Client: My target is a HAD superfamily hydrolase from Ligilactobacillus, and my binder is a nanobody.

Target sequence: MNNLKLMLFDMDGVVFDSETLYFNANRNVAKKLNMSGFNLDYYQQFIGGGDGMMVEQMTQDYGSRDLIEEFMELSRQEVYSLVEMGQLAVKPGVRELVTALREHEIPAIIASSNNLSEVNFFMEHTQTTKLFDDIVTADDVEKTKPAPDIFLKAWQKGGQPNKEHTLILEDSLNGVKAANNAQIPVVMIPDYIQPNDYVKRHTVQVLENMYVLKKFLQI

Starting nanobody: QVQLQESGGGLVQAGGSLRLSCAASGRISSFATMGWYRQAPGKEREFVATIWASILSRYADSVKGRFTISRDNAKNTVYLQMNSLKPEDTAVYYCAAPRKVESAGDVGPSDMDYWGQGTQVTVSS

This is the structural model for those sequences.
């Protein structure tokens, strides 16, 4: 018996390989600005910590706030350029899973902390605009994760099936907490951040990727 | 240390009902799958039902339509509602969980790592 009625997808690190894109943009700008030592190991310390932490730590490491502010602005521009050049990837198994959900008449909805224009831009440049049944963005809610608002809004758009028959896919601690606060079951599919004890106790399961999940659901 | 504790077994007349409970405890990061198994005298332990979250449930053909597996995630407890009981359902019933599940098809007794002590169900004719 499969009682799955709705699946809600976090976007960054779940649908799209966004951290790889962000790192590549940062690395390209760091080279332009002669910022030695900017490699993946250095970048990884900032994943999940927010832009403010990154600016503060990099200002200390490179000795100039003006340089880091320029780095951040040029990096934003570089992200758009790399996306236009086709360097944003859909995470493995996402297309297959969402296609299978549609074949079983299970809605798939994106719940993204990004604004609508950025979500649309990513989806247009990855040919995923028609893949999902609906989108909820930061523009649709007042409180961000770990508040449950984004997932509750997506659940409402999905027809409000029994929450126990809804599944959230996430890669982040704040996302897991948001799902818990929404009282909707969550599976973590790790991107760069590995699950801690809290995540292991407060998710239905941690699964390696979407292919494993699709196979597990037998769809 | 994972501990599973069954309760709710007993003697019941054919056509009657029982509800088994399995409470899980210990340092458990996740029990995404939990299941019920049974062993009748002189027979091997056999699959009865499994549940993953509250979404995916599976049943042995011999119990489909009569037994229902469910769970209460807040209590970390899994239930087996057994209706229309037959003398053939007489067995020791065990709760079990795997250490890790890679496929929903991995539901046999050999796929389970943690076992409860069992509870006797006896169905009289």
């Amino acid at each position: 018996m499969n009682n799955l009625k709705l699946m809600l997808f976090d976007m960054d690190g779940v649908v799209f390989d966004s951290e790889t894109l962000y790192f590549n943009a940062n690395r390209n700008v760091a080279k332009k600005l002669n910022m030695s030592g900017f490699n993946l190991d250095y970048y990884q310390q900032f994943i999940g910590g927010g832009d403010g932490m990154m600016v503060e730590q990099m200002t200390q490491d490179y000795g100039s706030r003006d340089l880091i502010e320029e780095f951040m602005e040029l990096s934003r521009q570089e992200v758009y350029s790399l996306v236009e050049m086709g360097q944003l990837a859909v995470k493995p198994g996402v297309r297959e899973l969402v296609t299978a959900l549609r074949e079983h008449e299970i809605p798939a909805i994106i719940a993204s902390s990004n604004n609508l224009s950025e979500v649309n831009f990513f989806m247009e440049h990855t040919q995923t605009t028609k893949l999902f049944d609906d989108i909820v963005t930061a523009d649709d809610v007042e409180k961000t994760k770990p508040a449950p608002d984004i997932f509750l809004k997506a659940w409402q758009k999905g027809g409000q099936p029994n929450k126990e028959h809804t599944l959230i896919l996430e890669d982040s601690l704040n996302g897991v907490k948001a799902a818990n606060n929404a009282q909707i079951p969550v599976v973590m599919i790790p991107d760069y951040i590995q699950p801690n004890d809290y995540v292991k106790r407060h998710t239905v399961q941690v699964l390696e990727n979407m292919y494993v999940l699709k196979k597990f659901l037998q769809i | 240390q994972v501990q599973l504790q069954e309760s709710g077994g007993g003697l019941v007349q054919a056509g009657g009902s029982l509800r088994l409970s399995c409470a899980a405890s210990g340092r458990i990061s996740s029990f995404a799958t939990m299941g019920w198994y049974r062993q009748a005298p002189g027979k091997e332990r056999e699959f009865v039902a499994t549940i993953w979250a509250s979404i995916l449930s599976r049943y042995a053909d011999s119990v489909k339509g009569r037994f229902t597996i469910s769970r209460d995630n807040a209590k970390n407890t899994v239930y087996l509602q057994m209706n229309s009981l037959k003398p053939e359902d007489t067995a020791v019933y065990y709760c079990a969980a795997p250490r890790k599940v890679e496929s929903a098809g991995d539901v046999g007794p050999s796929d389970m790592d943690y076992w409860g002590q069992g509870t006797q169900v006896t169905v009289s004719s």

How does it sit on the target?

Consultant: Every structure and binding outcome here is computed, and none is measured. Numbering runs sequentially along each chain, with no antibody scheme.

In the binder's CDR2, Trp52 lies against target Val187, Val204 and Phe216 and hydrogen-bonds to Gln205. Binder Ile55 and Ser57 pair their backbones with the target's N-terminus. In CDR3, Val101 and Ala104 meet target Phe216, while Arg27 of CDR1 forms a salt bridge with target Asp197. This design is the current lead.

Client: What does Ile55→Arg/Leu56→Val do?

Consultant: Ile55 rests on target Leu4 and Leu167 and shares a backbone hydrogen bond with Asn3, while Leu56 touches target Asn2. The mutant is predicted to bind far worse, with no reliable placement on the target. A charged arginine plausibly suits those leucines poorly, but this pair alone cannot assign blame.

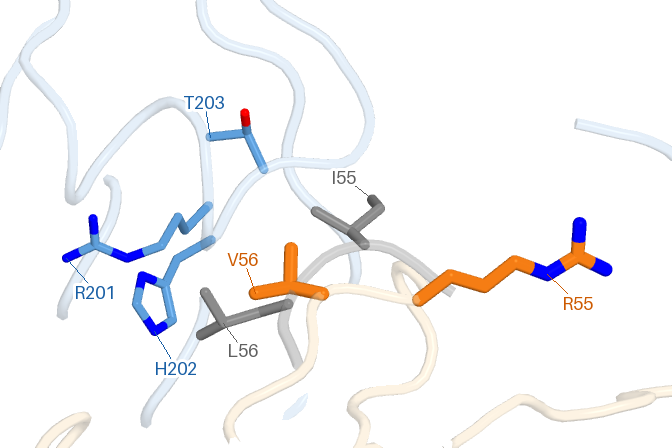
Ile55→Arg/Leu56→Val with the old binder overlaid on the new pose, showing old side chains in gray, new ones in orange and target Arg201, His202 and Thr203 in blue. These views use one predicted model apiece and draw its polar contacts as dashes; the text goes by what most predictions agree on, which may be fewer bonds.

Client: And Trp52→Ser alone?

Consultant: That removes the ring spanning target Val187, Val204 and Phe216. It is strongly disfavored by the calculation, and the binder's position becomes uncertain. Serine is probably too small and polar to cover that hydrophobic patch.

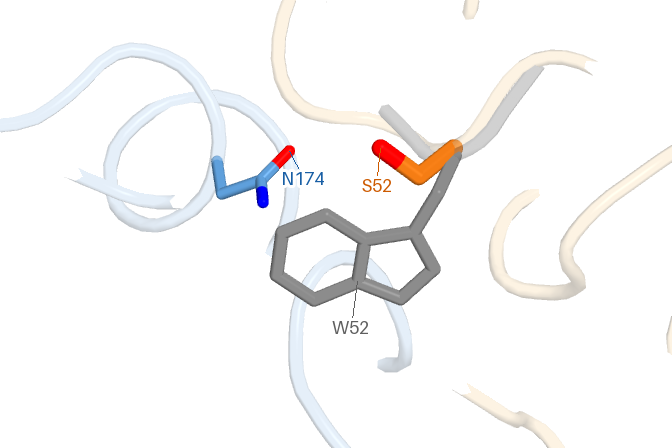
Trp52→Ser, with the old binder overlaid on the new pose and target Asn174 drawn.

Client: How about Trp52→Asp/Ser54→Trp?

Consultant: Trp52 covers that same patch, and Ser54 hydrogen-bonds to target Glu164. Predicted binding is much weaker, and no dependable pose emerges. Burying aspartate among nonpolar groups is likely costly, and a tryptophan two positions along does not rescue the mutant.

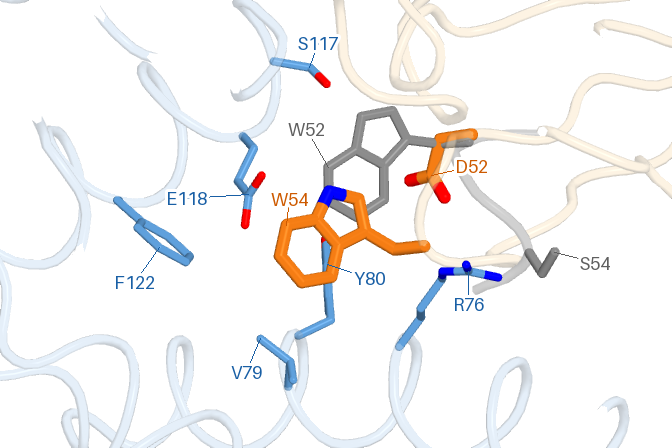
Trp52→Asp/Ser54→Trp in an overlay on the new pose, with target residues including Arg76, Tyr80 and Phe122.

Client: In CDR3, what about Pro98→Arg/Val101→Lys?

Consultant: Pro98 has no consistent target contact. Val101 touches target Phe216 and makes a backbone hydrogen bond to Gln205. This mutant comes out ahead in the prediction and becomes the current lead.

Lys101 keeps the bond but leaves target Phe216, and Arg98 finds no steady partner. Binder Lys100 now hydrogen-bonds to the backbone of target Lys200 and Thr203, while binder Arg27 loses its salt bridge. The loop may settle into a better position, though neither change can be credited separately.

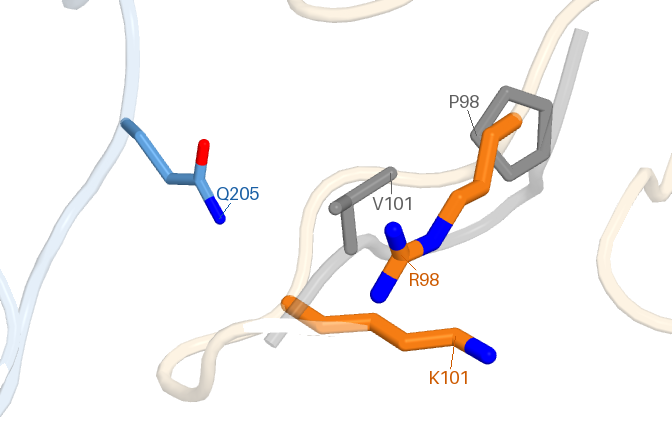
Pro98→Arg/Val101→Lys in an overlay on the new pose, with target Gln205.

Client: What happens with Ser103→Asn/Ala104→Gly?

Consultant: Ser103 only grazes target Phe216, whereas Ala104 sits against it. The pair is computed to be unfavorable relative to the current lead. Both new residues merely brush that ring, so losing alanine's methyl group may be the cost, despite a new contact between binder Ala32 and target Gln205.

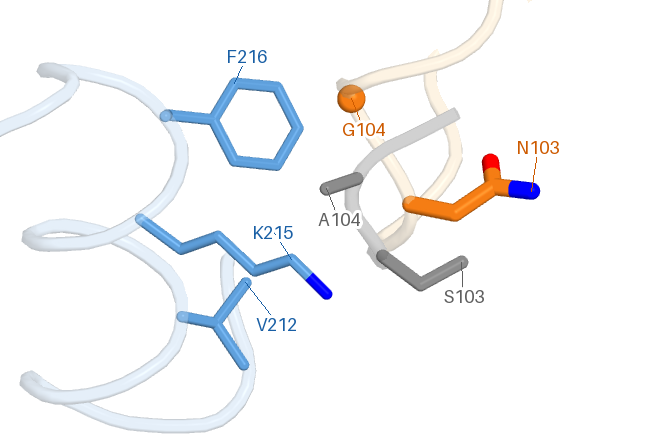
Ser103→Asn/Ala104→Gly beside target Val212, Lys215 and Phe216.

Client: And Trp52→Val/Glu102→Ser?

Consultant: In the current lead, Trp52 reaches target Leu217 as well as its earlier partners, and Glu102 skims target Gln205 through Glu208 and Val212. The mutant falls far behind in the prediction, without a trustworthy pose. Valine is hydrophobic but much smaller than tryptophan, which suggests that size matters here, although the change at 102 may contribute.

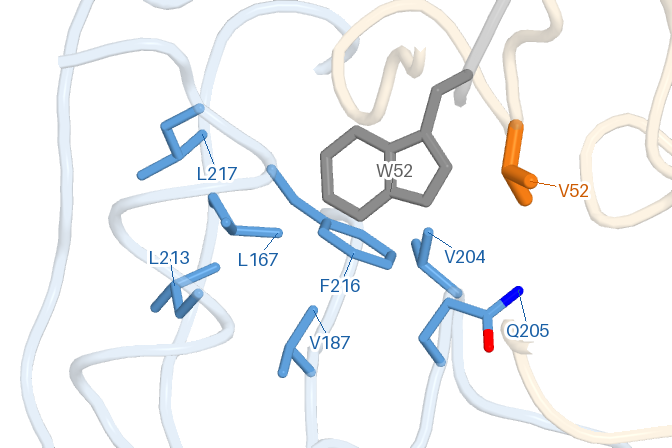
Trp52→Val among target residues including Val187, Val204, Gln205 and Phe216.

Client: What does Ser57→Asp do?

Consultant: Ser57 pairs its backbone with that of target Met1. Predicted binding is essentially unchanged, so the current lead keeps serine. Aspartate preserves the bond and also leans on Met1. Contacts appear elsewhere too, including binder Glu102 against target Val206, without a net benefit. A main-chain bond can plausibly tolerate different side chains.

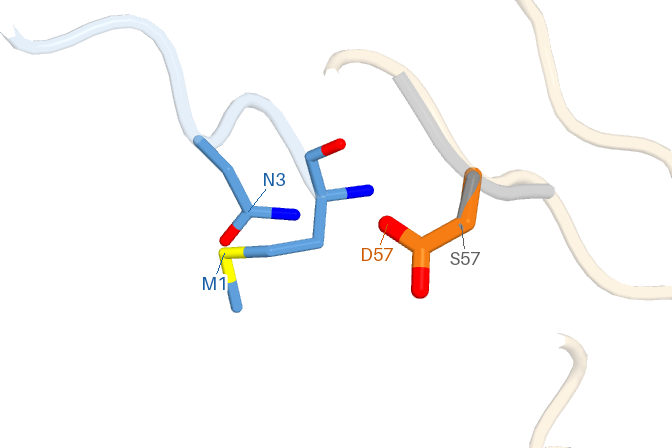
Ser57→Asp beside target Met1 and Asn3.

Client: How does Ile55→Gln/Arg58→Lys fare?

Consultant: Ile55 still lies against target Leu4 and Leu167, and Arg58 just reaches target Gln218. The calculation heavily disfavors this mutant and cannot place it reliably. Since the change at 58 keeps the charge at a marginal contact, the polar glutamine at 55 is the likelier cause.

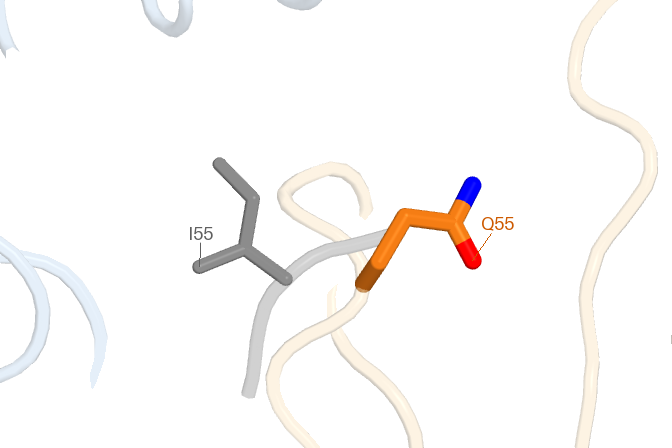
Ile55→Gln in an overlay on the new pose, with no target residue near enough to draw.

Client: What about Ala32→Ser/Gly105→Ser?

Consultant: Ala32 in CDR1 touches target Val204, and Gly105 has no regular partner. This mutant is predicted to bind worse. Ser32 trades the nonpolar contact for a hydrogen bond to target Gln205, while Ser105 makes no lasting contact. The bond may not repay the lost packing, or CDR3 may need glycine's flexibility.

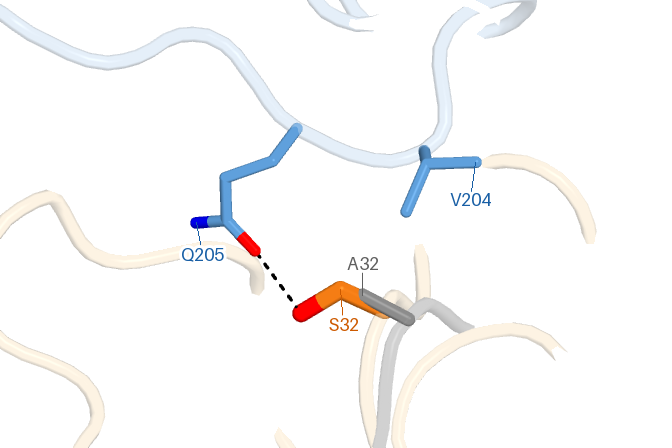
Ala32→Ser beside target Val204 and Gln205.

Client: And Leu56→Gln by itself?

Consultant: Leu56 lies against target Asn2 and Gln218. With glutamine, predicted binding is far weaker and the pose is unresolved. The two side chains are similar in size, so the position seems to need nonpolar character, even with polar neighbors.

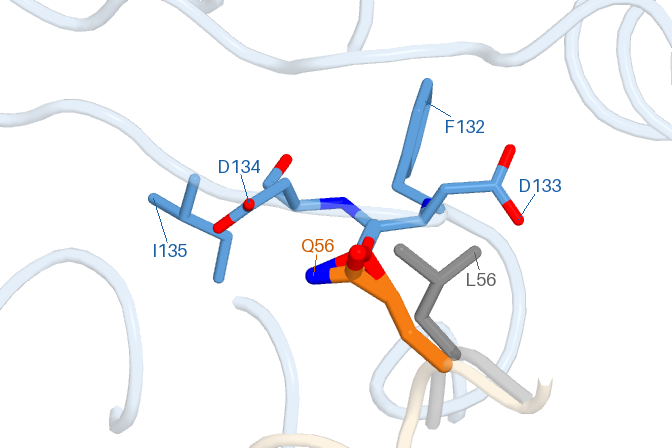
Leu56→Gln in an overlay on the new pose, with target Phe132, Asp133, Asp134 and Ile135.

Client: What comes of Ser57→Val/Lys101→Ile?

Consultant: Both old residues make backbone hydrogen bonds, Ser57 to target Met1 and Lys101 to target Gln205. The mutant comes out behind in the prediction. Val57 keeps its bond, but Ile101 loses its own and rests on target Lys200. That loss may explain the result, though the original valine made the bond too, so it does not require lysine.

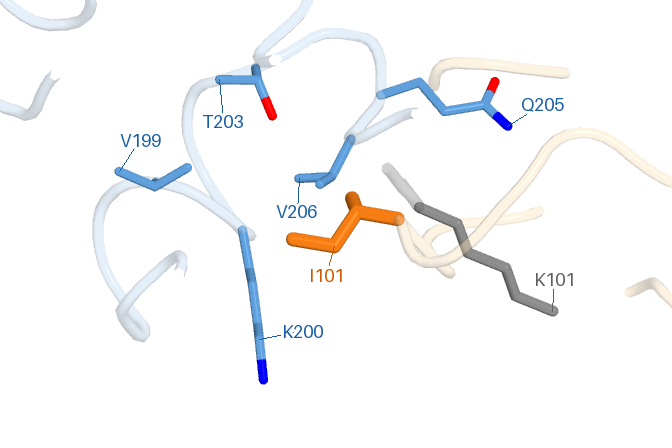
Lys101→Ile in an overlay on the new pose, with target residues including Lys200, Thr203 and Gln205.

Client: What about Leu56→Val alone?

Consultant: This again replaces the leucine touching target Asn2 and Gln218. It is favored by the calculation and is carried into the current lead. Val56 contacts target Leu217 and Gln218, while binder Arg58 settles against target Gln218 and binder Ala32 against target Gln205. A shorter nonpolar side chain may permit a closer fit. It also points to arginine as the trouble in Ile55→Arg/Leu56→Val, although CDR3 differs between these mutants.

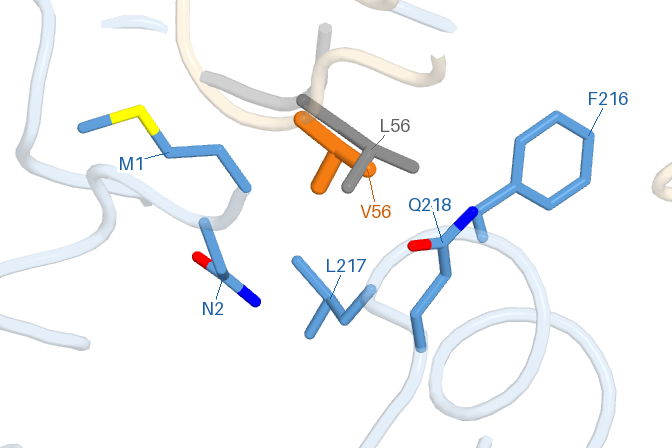
Leu56→Val with target Met1, Asn2, Phe216, Leu217 and Gln218.

Client: How does Ala104→Phe/Asp106→Gly compare?

Consultant: Ala104 now sits against target Lys215 and Phe216, and Asp106 has no stable contact. Predicted binding is stronger, making this the current lead. Phe104 keeps the same partners. Binder Glu102 gains contact with target Val206 and a backbone pairing with Glu208, while binder Lys100 loses its packing against target Gln205. The larger ring probably covers more surface, but glycine may also help the loop adjust.

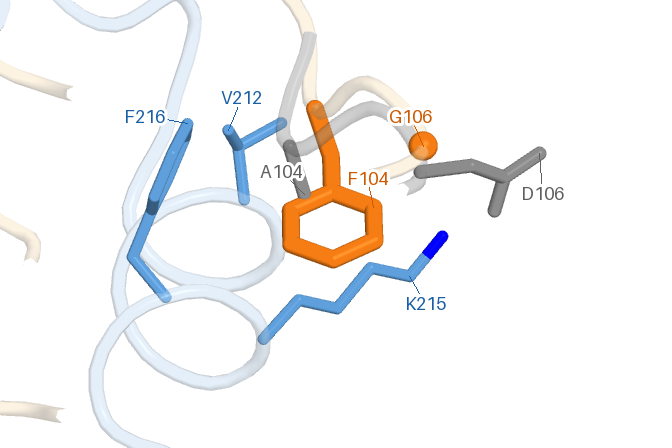
Ala104→Phe/Asp106→Gly with target Val212, Lys215 and Phe216.

Client: And Ile55→Val?

Consultant: Ile55 bonds to the backbone of target Asn3 and touches Leu4 and Leu167. Shortening it is computed to be unfavorable, so isoleucine stays. Val55 retains the bond and contacts target Asn3, Leu4 and His165, but no longer Leu167. Isoleucine's extra carbon apparently supplies that reach.

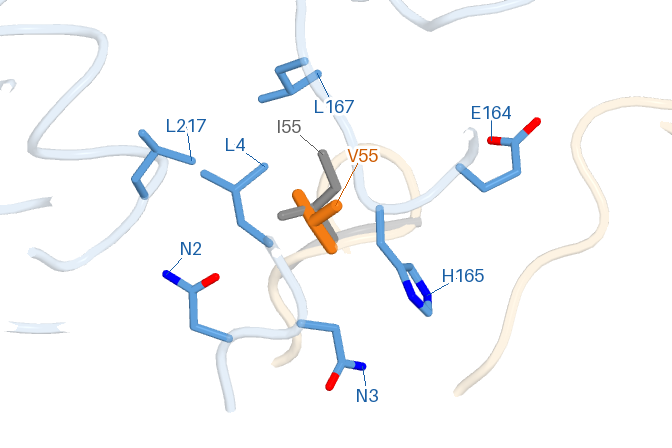
Ile55→Val among target residues including Asn3, Leu4, His165 and Leu167.

Client: Which design ranks highest overall?

Consultant: The one carrying Leu56→Val/Pro98→Arg/Val101→Lys/Ala104→Phe/Asp106→Gly. It is predicted to bind far better than the start, with a confidently modelled interface.

Its sequence: QVQLQESGGGLVQAGGSLRLSCAASGRISSFATMGWYRQAPGKEREFVATIWASIVSRYADSVKGRFTISRDNAKNTVYLQMNSLKPEDTAVYYCAARRKKESFGGVGPSDMDYWGQGTQVTVSS

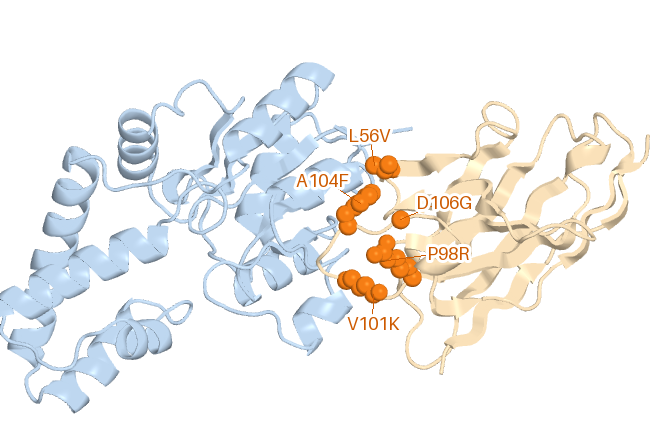
The whole final complex, with the target pale blue, the binder pale orange and side chains that differ from the start as orange spheres.

Client: So what does this target want from a binder?

Consultant: The predictions favor a hydrophobic CDR2 with closely matched side chains. That means a large aromatic Trp52 over target Leu167, Val187, Val204, Phe216 and Leu217, an Ile55 long enough to reach target Leu167, and a compact Val56 beside target Leu217 and Gln218. Binder position 57 bonds through its backbone and accepts serine or aspartate.

In CDR3, they favor hydrogen bonds from Lys100, Lys101 and Glu102 to the target stretch from Lys200 to Glu208, plus Phe104 against target Lys215 and Phe216. That evidence comes from paired changes, as does the preference for a small nonpolar Ala32 in CDR1.

They argue against small or charged residues at binder position 52, polar or charged ones at 55, a polar one at 56 and, more tentatively, glycine at 104.